Biochemist: A phenylalanine stands out among the arginines and lysines of this site on the small ribosomal subunit protein uS15, from candidate-phyla bacteria.

The target sequence is MLSKRKKDNLIKKYAQKKGDTGSPEVQAAILTAEIDELAKHLKNHRKDFSSRNGLLAKVVKRRKLLAYLANEDMERYNKITDDLKIKKMAFDGPKTSLKSDSQLDSGVDEDDMDDEDSMEEDK

The starting design, an 89-residue minibinder, is DKEEGKELRERFEDKYEEENDKILDALLSSKISPKKADELQDLNNQLFKLVEKVQGIDFDDFGYDDEIELINAMEEMEKIIEKVDKIMQ

Folding the sequences together gives this model.
Amino acid sequence: MLSKRKKDNLIKKYAQKKGDTGSPEVQAAILTAEIDELAKHLKNHRKDFSSRNGLLAKVVKRRKLLAYLANEDMERYNKITDDLKIKKMAFDGPKTSLKSDSQLDSGVDEDDMDDEDSMEEDK
Amino acid sequence: DKEEGKELRERFEDKYEEENDKILDALLSSKISPKKADELQDLNNQLFKLVEKVQGIDFDDFGYDDEIELINAMEEMEKIIEKVDKIMQ
């Protein structure tokens, strides 16, 4: 759906740190571009119900990523939703600022985890 | 009747398209809680499984079992739509 070049450009634009290919911001940006392309496709292929189902799944996935981000870091949530022009979710409960802010200082770093992108998923 | 079956499938597909659009709009509006969004996705997946079943009917070899399958799919869709409507209220 998206070309490798378009994905790489989105990764560079929304990366939170050097080498970031999987942060919520990067993933949300990629999903948003895919959602837009699917929506354009469906304008001319209204009976492509498989693509309709895929579009909805991508919207739900993006909602989950953004909800997670809002719970972890409201400032990053606000910035990425503004950048991508996504409507913000309503917050009417207790403030979420009680989330642990130490999770972002993951200097424990995942330097021994870079092998996880192996292509062994045959499911 | 083969022609009546085709009309029923077209009506089924039109209704699915309408419900899918309603669910999508709700998810894009951000009015739906995360729990309700999960429920809506599950209901949409159930609707899509019915669509796949209906689209698999061969109308060049349309028989009584196919007609019953189509009628049952219509009834199940109506039940799912009622659940969607309750979540949307």
């Amino acid at each position: 759906m998206l070309s490798k070049r378009k994905k790489d450009n989105l990764i560079k634009k929304y990366a939170q740190k050097k080498g970031d290919t999987g942060s919520p911001e990067v993933q949300a940006a990629i999903l948003t571009a895919e959602i837009d392309e699917l929506a354009k496709h469906l304008k001319n292929h209204r009976k492509d119900f498989s693509s309709r189902n895929g579009l909805l799944a991508k919207v739900v996935k993006r909602r989950k990523l953004l909800a997670y981000l809002a719970n972890e870091d409201m400032e990053r949530y606000n910035k990425i939703t503004d950048d991508l022009k996504i409507k913000k979710m309503a917050f009417d409960g207790p403030k979420t600022s009680l989330k642990s802010d130490s999770q972002l200082d993951s200097g424990v770093d995942e330097d021994d985890m870079d092998d996880e992108d192996s292509m062994e998923e045959d499911k | 009747d083969k022609e009546e079956g085709k009309e029923l499938r077209e009506r089924f597909e039109d209704k699915y398209e309408e419900e899918n659009d309603k669910i999508l709009d709700a998810l894009l509006s951000s009015k739906i809680s995360p729990k309700k969004a999960d429920e809506l996705q599950d209901l949409n997946n159930q609707l899509f499984k019915l669509v796949e079943k209906v689209q698999g009917i061969d109308f060049d070899d349309f028989g009584y079992d196919d007609e019953i399958e189509l009628i049952n799919a219509m009834e199940e869709m109506e039940k799912i739509i009622e659940k969607v409507d309750k979540i949307m209220q």

Structural biologist: Every structure and binding outcome here comes from computational prediction, not measurement. Each round makes replacements in the binder and is compared with the reference, the best design so far.

Biochemist: Round 1 is L24R+F48V. L24, in the binder's first helix, touches target L55 and V59; F48, in its second, touches target F49, S50 and N53. Stronger binder, weaker binder, or no change?

Structural biologist: Weaker, as predicted. R24 keeps only target L55 and nears the like-charged target R52, while V48 keeps only target N53. Repulsion and lost packing could both contribute.

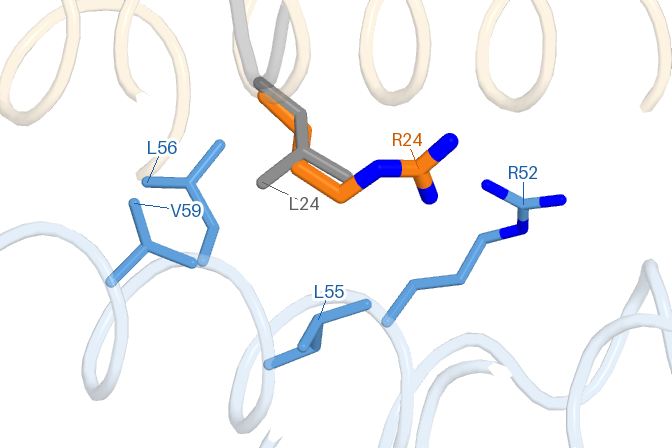
L24R beside target R52, L55, L56 and V59, with the old side chain gray, the new one orange and target residues blue. Throughout, dashed lines are the polar contacts of just the one model drawn; the discussion ignores those that don't recur across predictions.

Biochemist: Round 2 is E17I+P34E. First-helix E17 forms salt bridges with target R46 and R52; second-helix P34 grazes target R63. True or false: binding changes very little.

Structural biologist: False; predicted binding improves, and this becomes the reference. I17 lies against target R46, F49 and R52, and E34 pairs with target R63 and touches A67, although binder N20 loses its hydrogen bond to target R52. The nonpolar packing, the new salt bridge or both may be responsible.

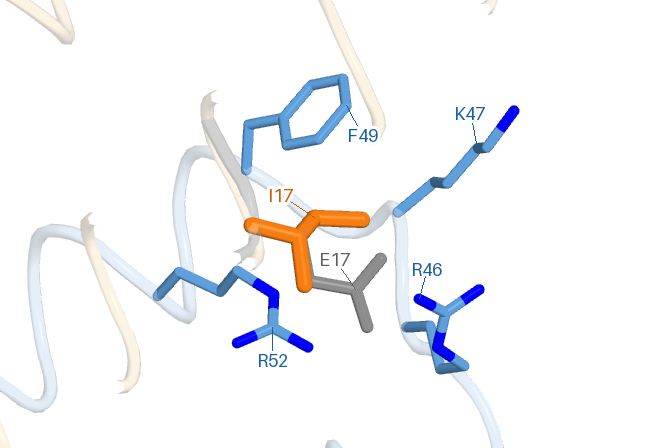
E17I with target R46, K47, F49 and R52, the old binder overlaid on the new pose.

Biochemist: In the binder, E10 forms a salt bridge with target K47, and second-helix V51 rests on target F49. Does round 3, E10Q+V51I, leave binding intact?

Structural biologist: Yes, essentially untouched in the prediction, so the reference stays. Q10 hardly reaches target K47, I51 still meets target F49, and hydrogen bonds appear elsewhere. That salt bridge seems dispensable.

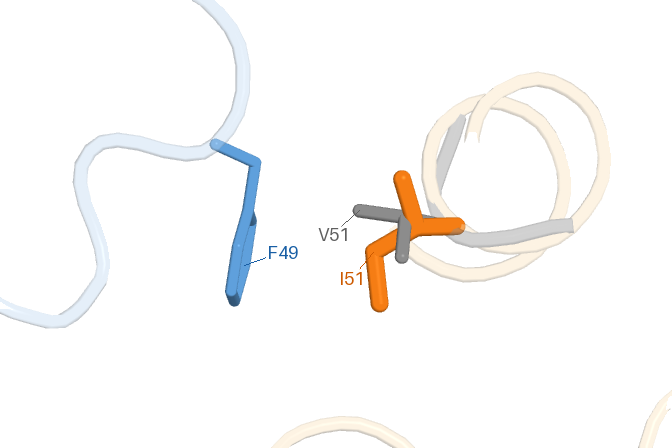
V51I beside target F49.

Biochemist: Round 4 is L43Y+V51Q. Second-helix L43 has no lasting target contact, and V51 touches target F49. Harmful or helpful?

Structural biologist: Neither; it is modelled as roughly neutral. Y43 stays uninvolved and Q51 still touches target F49, suggesting that position 51 accepts a polar side chain.

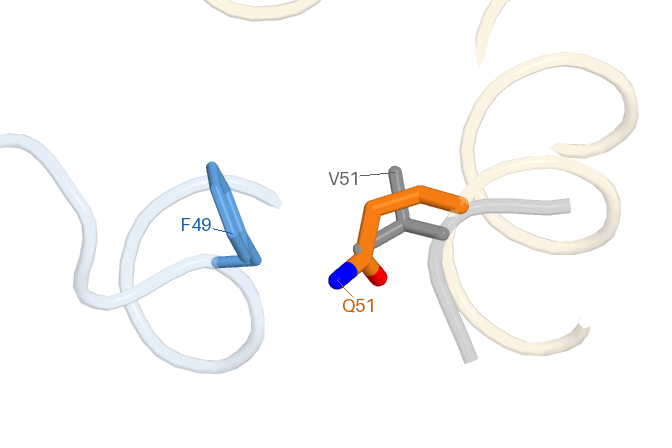
V51Q beside target F49.

Biochemist: In the binder's second helix, K36 has no steady partner and Q55 leans on target F49. How does binding shift, if at all, with round 5, K36Q+Q55G?

Structural biologist: It isn't predicted to shift. Neither new residue holds the target, while binder I32 and E34 gain packing against target R63. The contact from Q55 is probably minor or compensated.

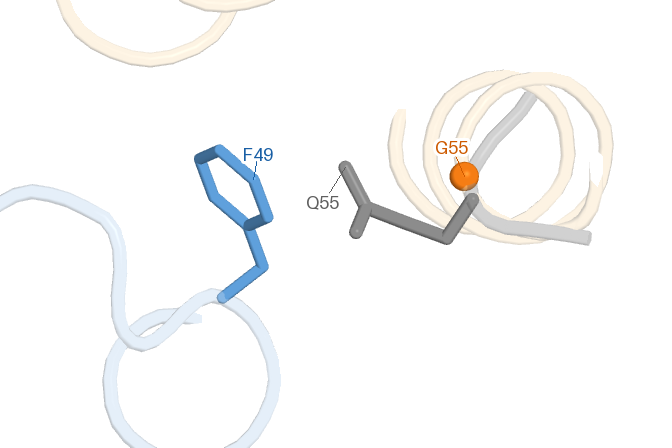
Q55G near target F49.

Biochemist: Round 6 is E10Q+I17Q. E10 pairs with target K47, and I17 covers target R46, F49 and R52. Would this strengthen the grip?

Structural biologist: No, the modelled grip weakens. Q10 hydrogen-bonds to target K47, and Q17 retains only target R52. Since E10Q is tolerated in round 3, lost nonpolar packing at 17 is the likelier cause.

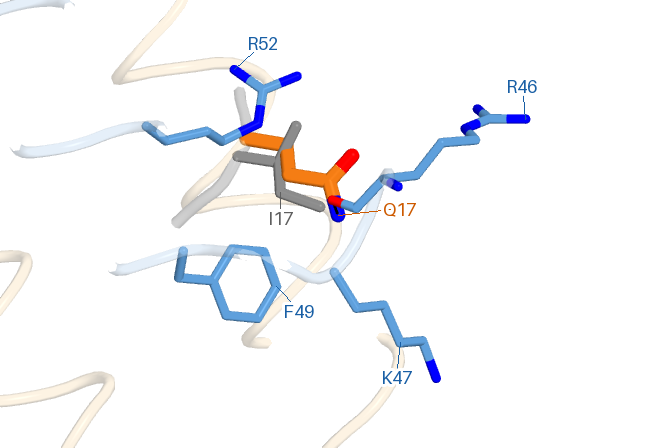
I17Q among target R46, K47, F49 and R52.

Biochemist: Round 7 is L24D+Q55Y. L24 sits against target L55 and V59, and Q55 against target F49. Which bin: stronger, weaker or unchanged?

Structural biologist: Much weaker in the prediction, and the binder's placement shifts. D24 only brushes target L55 and L56, while Y55 still meets target F49. A short, charged side chain probably suits that hydrophobic patch poorly, though the replacements aren't separated.

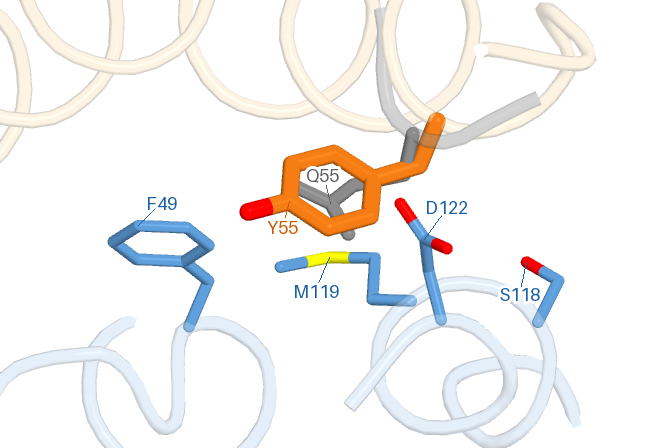
Q55Y with target F49, S118, M119 and D122, the old binder overlaid on the new pose.

Biochemist: Round 8 is I32V+E34Q. The backbone of loop residue I32 hydrogen-bonds to target R63; E34 pairs with that arginine and touches target A67. True or false: binding changes very little.

Structural biologist: True, as computed. V32 keeps the backbone bond, and Q34 hydrogen-bonds to target R63. A neutral partner for the arginine apparently suffices.

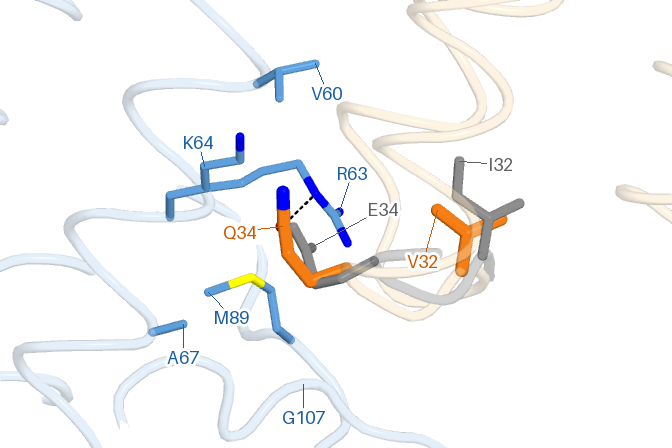
I32V+E34Q near target V60, R63, K64 and A67.

Biochemist: Binder Q41, in the second helix, lies over target L56 and V60, and binder Q55 touches target F49. Does round 9, Q41K+Q55G, leave binding intact?

Structural biologist: Yes, predicted binding is about the same. G55 gives up its contact, but K41 keeps the packing despite nearby target K64. Lysine's long carbon stem plausibly substitutes for glutamine's.

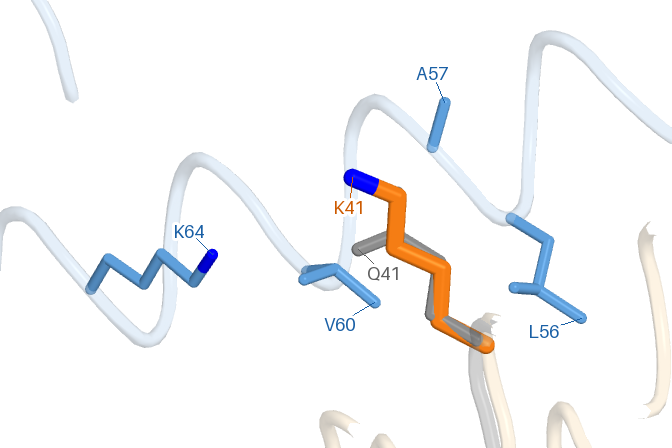
Q41K with target L56, A57, V60 and K64.

Biochemist: Round 10, A26E+K35L, changes a residue in each of those helices, neither in steady contact with the target. Does it harm or help the complex?

Structural biologist: Neither, according to the prediction. Binder S30 gains a backbone hydrogen bond with target A90, but neither new residue engages the target, which probably explains the tolerance.

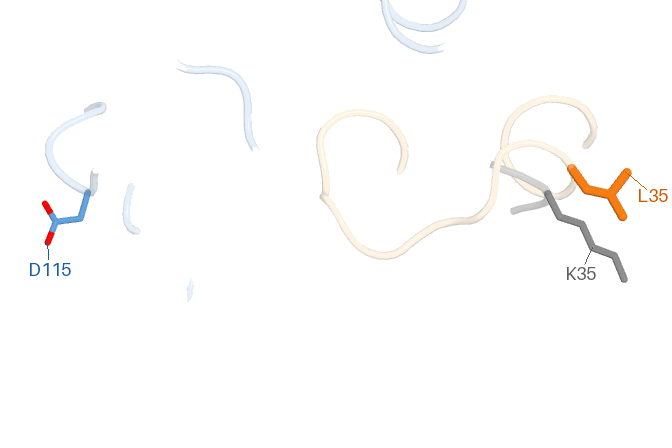
K35L with target D115.

Biochemist: Round 11 is N20Y+E34Q. First-helix N20 touches target R52, and E34 meets target R63 and A67. Which way does binding move, if at all?

Structural biologist: Modelled binding doesn't move. Y20 contacts target R52 and L56 and hydrogen-bonds to that arginine's backbone; Q34 bonds to target R63 and touches K64. Binder L24 loses target L55, so gains and losses may cancel.

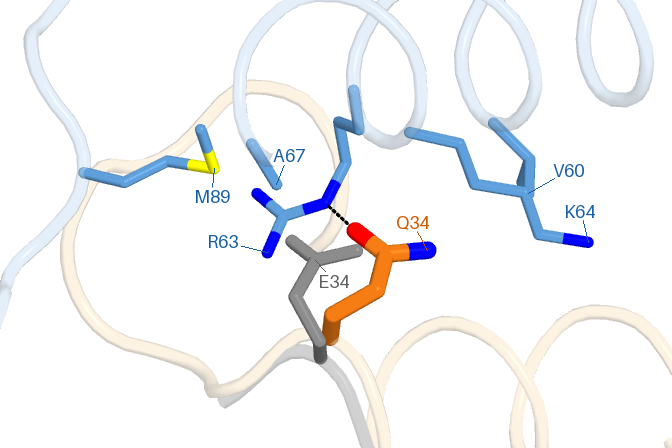
E34Q near target V60, R63, K64 and A67.

Biochemist: Round 12 is N20V+S29N. N20 rests on target R52, while S29, late in the first helix, has no stable contact. Would the grip tighten?

Structural biologist: Yes, predicted binding strengthens, and both replacements join the reference. V20 stays against target R52, and N29 hydrogen-bonds to target K87. Binder L24 also gains target L56, and binder K31 reaches target A90. Better packing or the added hold on the target's loop could explain it; neither replacement is tested alone.

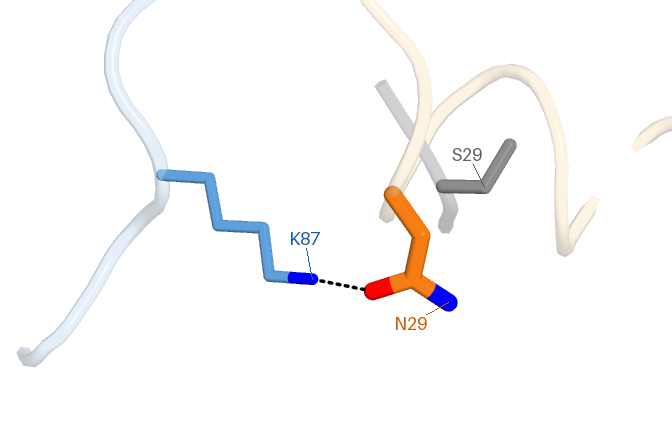
S29N beside target K87.

Biochemist: Round 13 is L24H+F48V. L24 now touches target L55, L56 and V59, and F48 spans target F49, S50 and N53. Stronger, weaker or no change?

Structural biologist: Far weaker, as modelled. H24 loses target V59, V48 retains only target N53, and contacts with target V60 and A90 disappear, along with binder N29's hydrogen bond. Thinner hydrophobic packing from both helices is the likely cause.

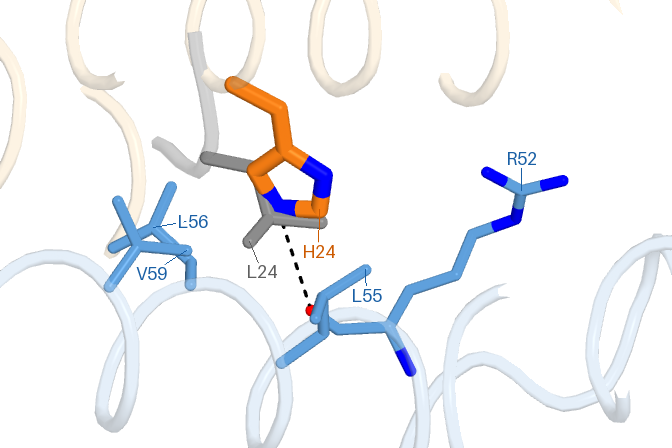
L24H among target R52, L55, L56 and V59.

Biochemist: Round 14 is L24D+K35N. L24 covers target L55, L56 and V59; K35 has no regular partner. True or false: binding hardly changes.

Structural biologist: False; computed binding deteriorates. D24 keeps only target L56, and N35 remains uninvolved. Position 35 tolerates change in round 10, so suspicion falls on losing the leucine.

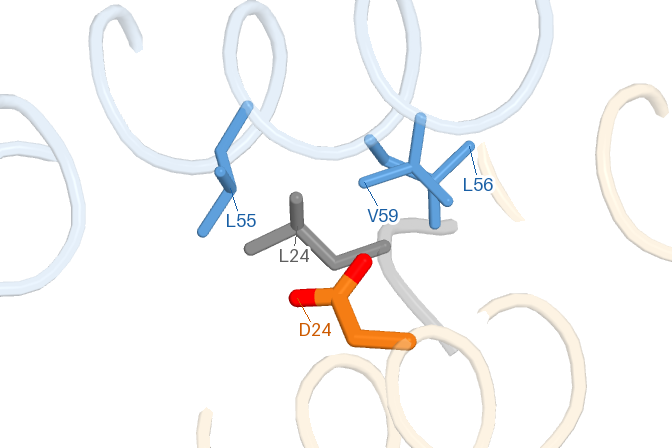
L24D beside target L55, L56 and V59.

Biochemist: Round 15 is E10D+V51M, where E10 pairs with target K47 and V51 touches target F49. Is binding left intact?

Structural biologist: Yes, it is expected to be essentially unchanged. D10 preserves the salt bridge and M51 the packing, presumably because each keeps the old residue's chemical character.

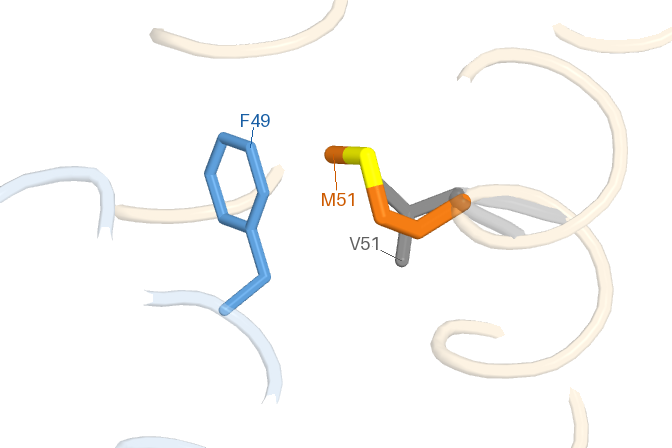
V51M beside target F49, the old binder overlaid on the new pose.

Biochemist: Round 16 is L24P+Q55E. L24 lies on target L55, L56 and V59, and Q55 on target F49. Harmful or helpful?

Structural biologist: Very harmful, the prediction says. E55 keeps its contact, but P24 holds only target L56, and packing against target V60 and A67 is lost elsewhere. Proline lacks leucine's reach and may also distort the helix.

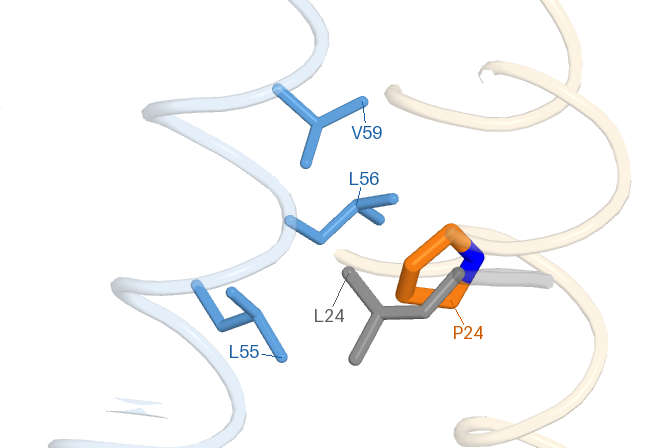
L24P with target L55, L56 and V59, the old binder overlaid on the new pose.

Biochemist: Round 17 is I32V+V51A. I32 bonds through its backbone to target R63, and V51 meets target F49. Can you tell me whether binding shifts?

Structural biologist: No real shift is predicted. Both contacts survive, while binder S30 gains target K87 and M89 and binder K31 loses target A90. A backbone bond probably depends little on this side-chain swap, and alanine seems enough at 51.

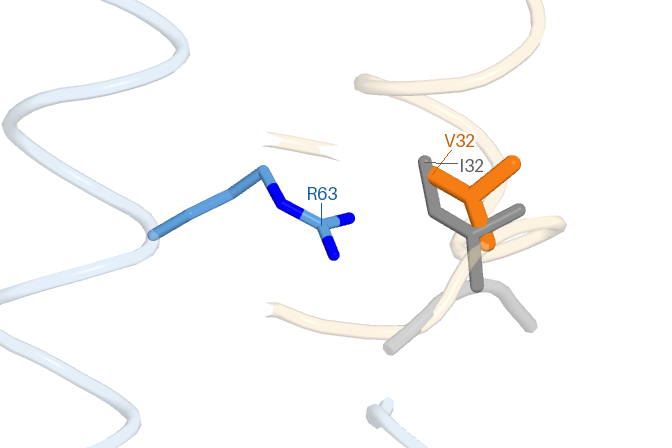
I32V beside target R63, the old binder overlaid on the new pose.

Biochemist: Round 18 is Y16W+L27I, both in the first helix. Y16 touches target F49; L27 nestles against target L56, V60 and R63, with a backbone hydrogen bond to that arginine. Would this strengthen the grip?

Structural biologist: No, the predicted grip weakens. W16 touches target F49 and R52, while I27 meets target V59 and V60 but loses L56 and R63. Isoleucine's earlier branching may fit poorly, although tryptophan's bulk could also matter.

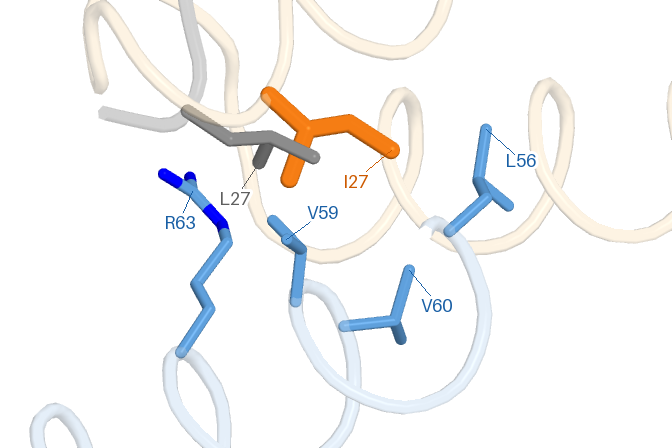
L27I among target L56, V59, V60 and R63.

Biochemist: Round 19 is I17V+L27P. I17 contacts target R46, K47, F49 and R52, and L27 holds target L56, V60 and R63. Stronger, weaker or unchanged?

Structural biologist: Much weaker by prediction, with the binder repositioned. V17 keeps target F49 and R52, P27 has no lasting contact, and binder N29 and K31 release the target's loop. New bonds to target K47 and R63 don't compensate. Proline probably disrupts both packing and helix, though the smaller valine may contribute.

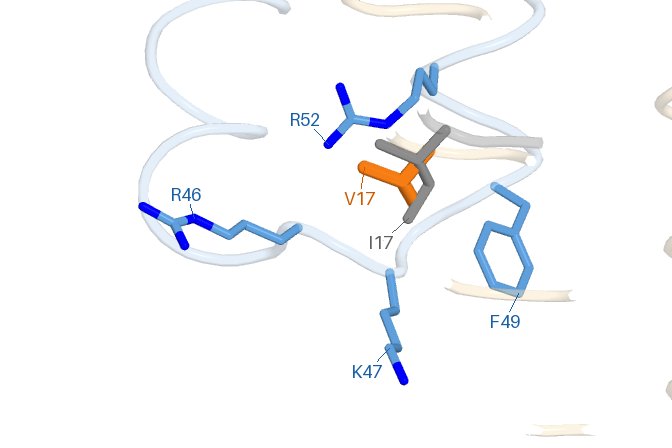
I17V among target R46, K47, F49 and R52.

Biochemist: Which design comes out best overall?

Structural biologist: The round 12 reference, carrying E17I+N20V+S29N+P34E. It is predicted to bind far better than the start, and its interface is modelled with confidence.

Its sequence is DKEEGKELRERFEDKYIEEVDKILDALLNSKISEKKADELQDLNNQLFKLVEKVQGIDFDDFGYDDEIELINAMEEMEKIIEKVDKIMQ

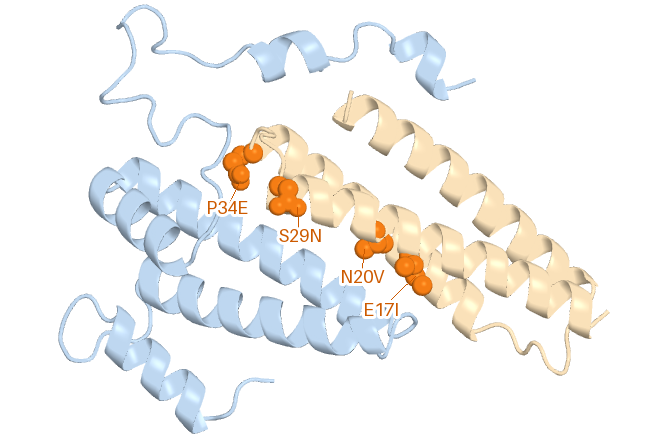
The whole final complex, with the target pale blue, the binder pale orange and side chains that differ from the start as orange spheres.

Biochemist: So what does this target want from a binder?

Structural biologist: The predictions favor leucines at binder positions 24 and 27, covering the hydrophobic patch of target L55, L56, V59 and V60. Every round that replaces either fares worse, though always alongside another replacement. Around target F49, they favor isoleucine at binder 17, which can also lie along the carbon stems of nearby basic residues. Keeping binder Y16 and F48 looks prudent, but each is only changed together with one of those leucines.

At the edges, the favored binder offers acidic or polar partners to positive charge: E13 to target K47, D21 to target R52, glutamate or glutamine at 34 to target R63, and D38 to target K64. Binder V20 and N29 are favored as a pair, while binder positions 10, 32, 41, 51 and 55 show room for variation.

The predictions argue against charge or histidine at binder 24, glutamine at 17, and proline at 24 or 27. Although this site is rich in positive charge, they favor keeping acidic side chains around its rim and well-fitted nonpolar ones over its hydrophobic centre.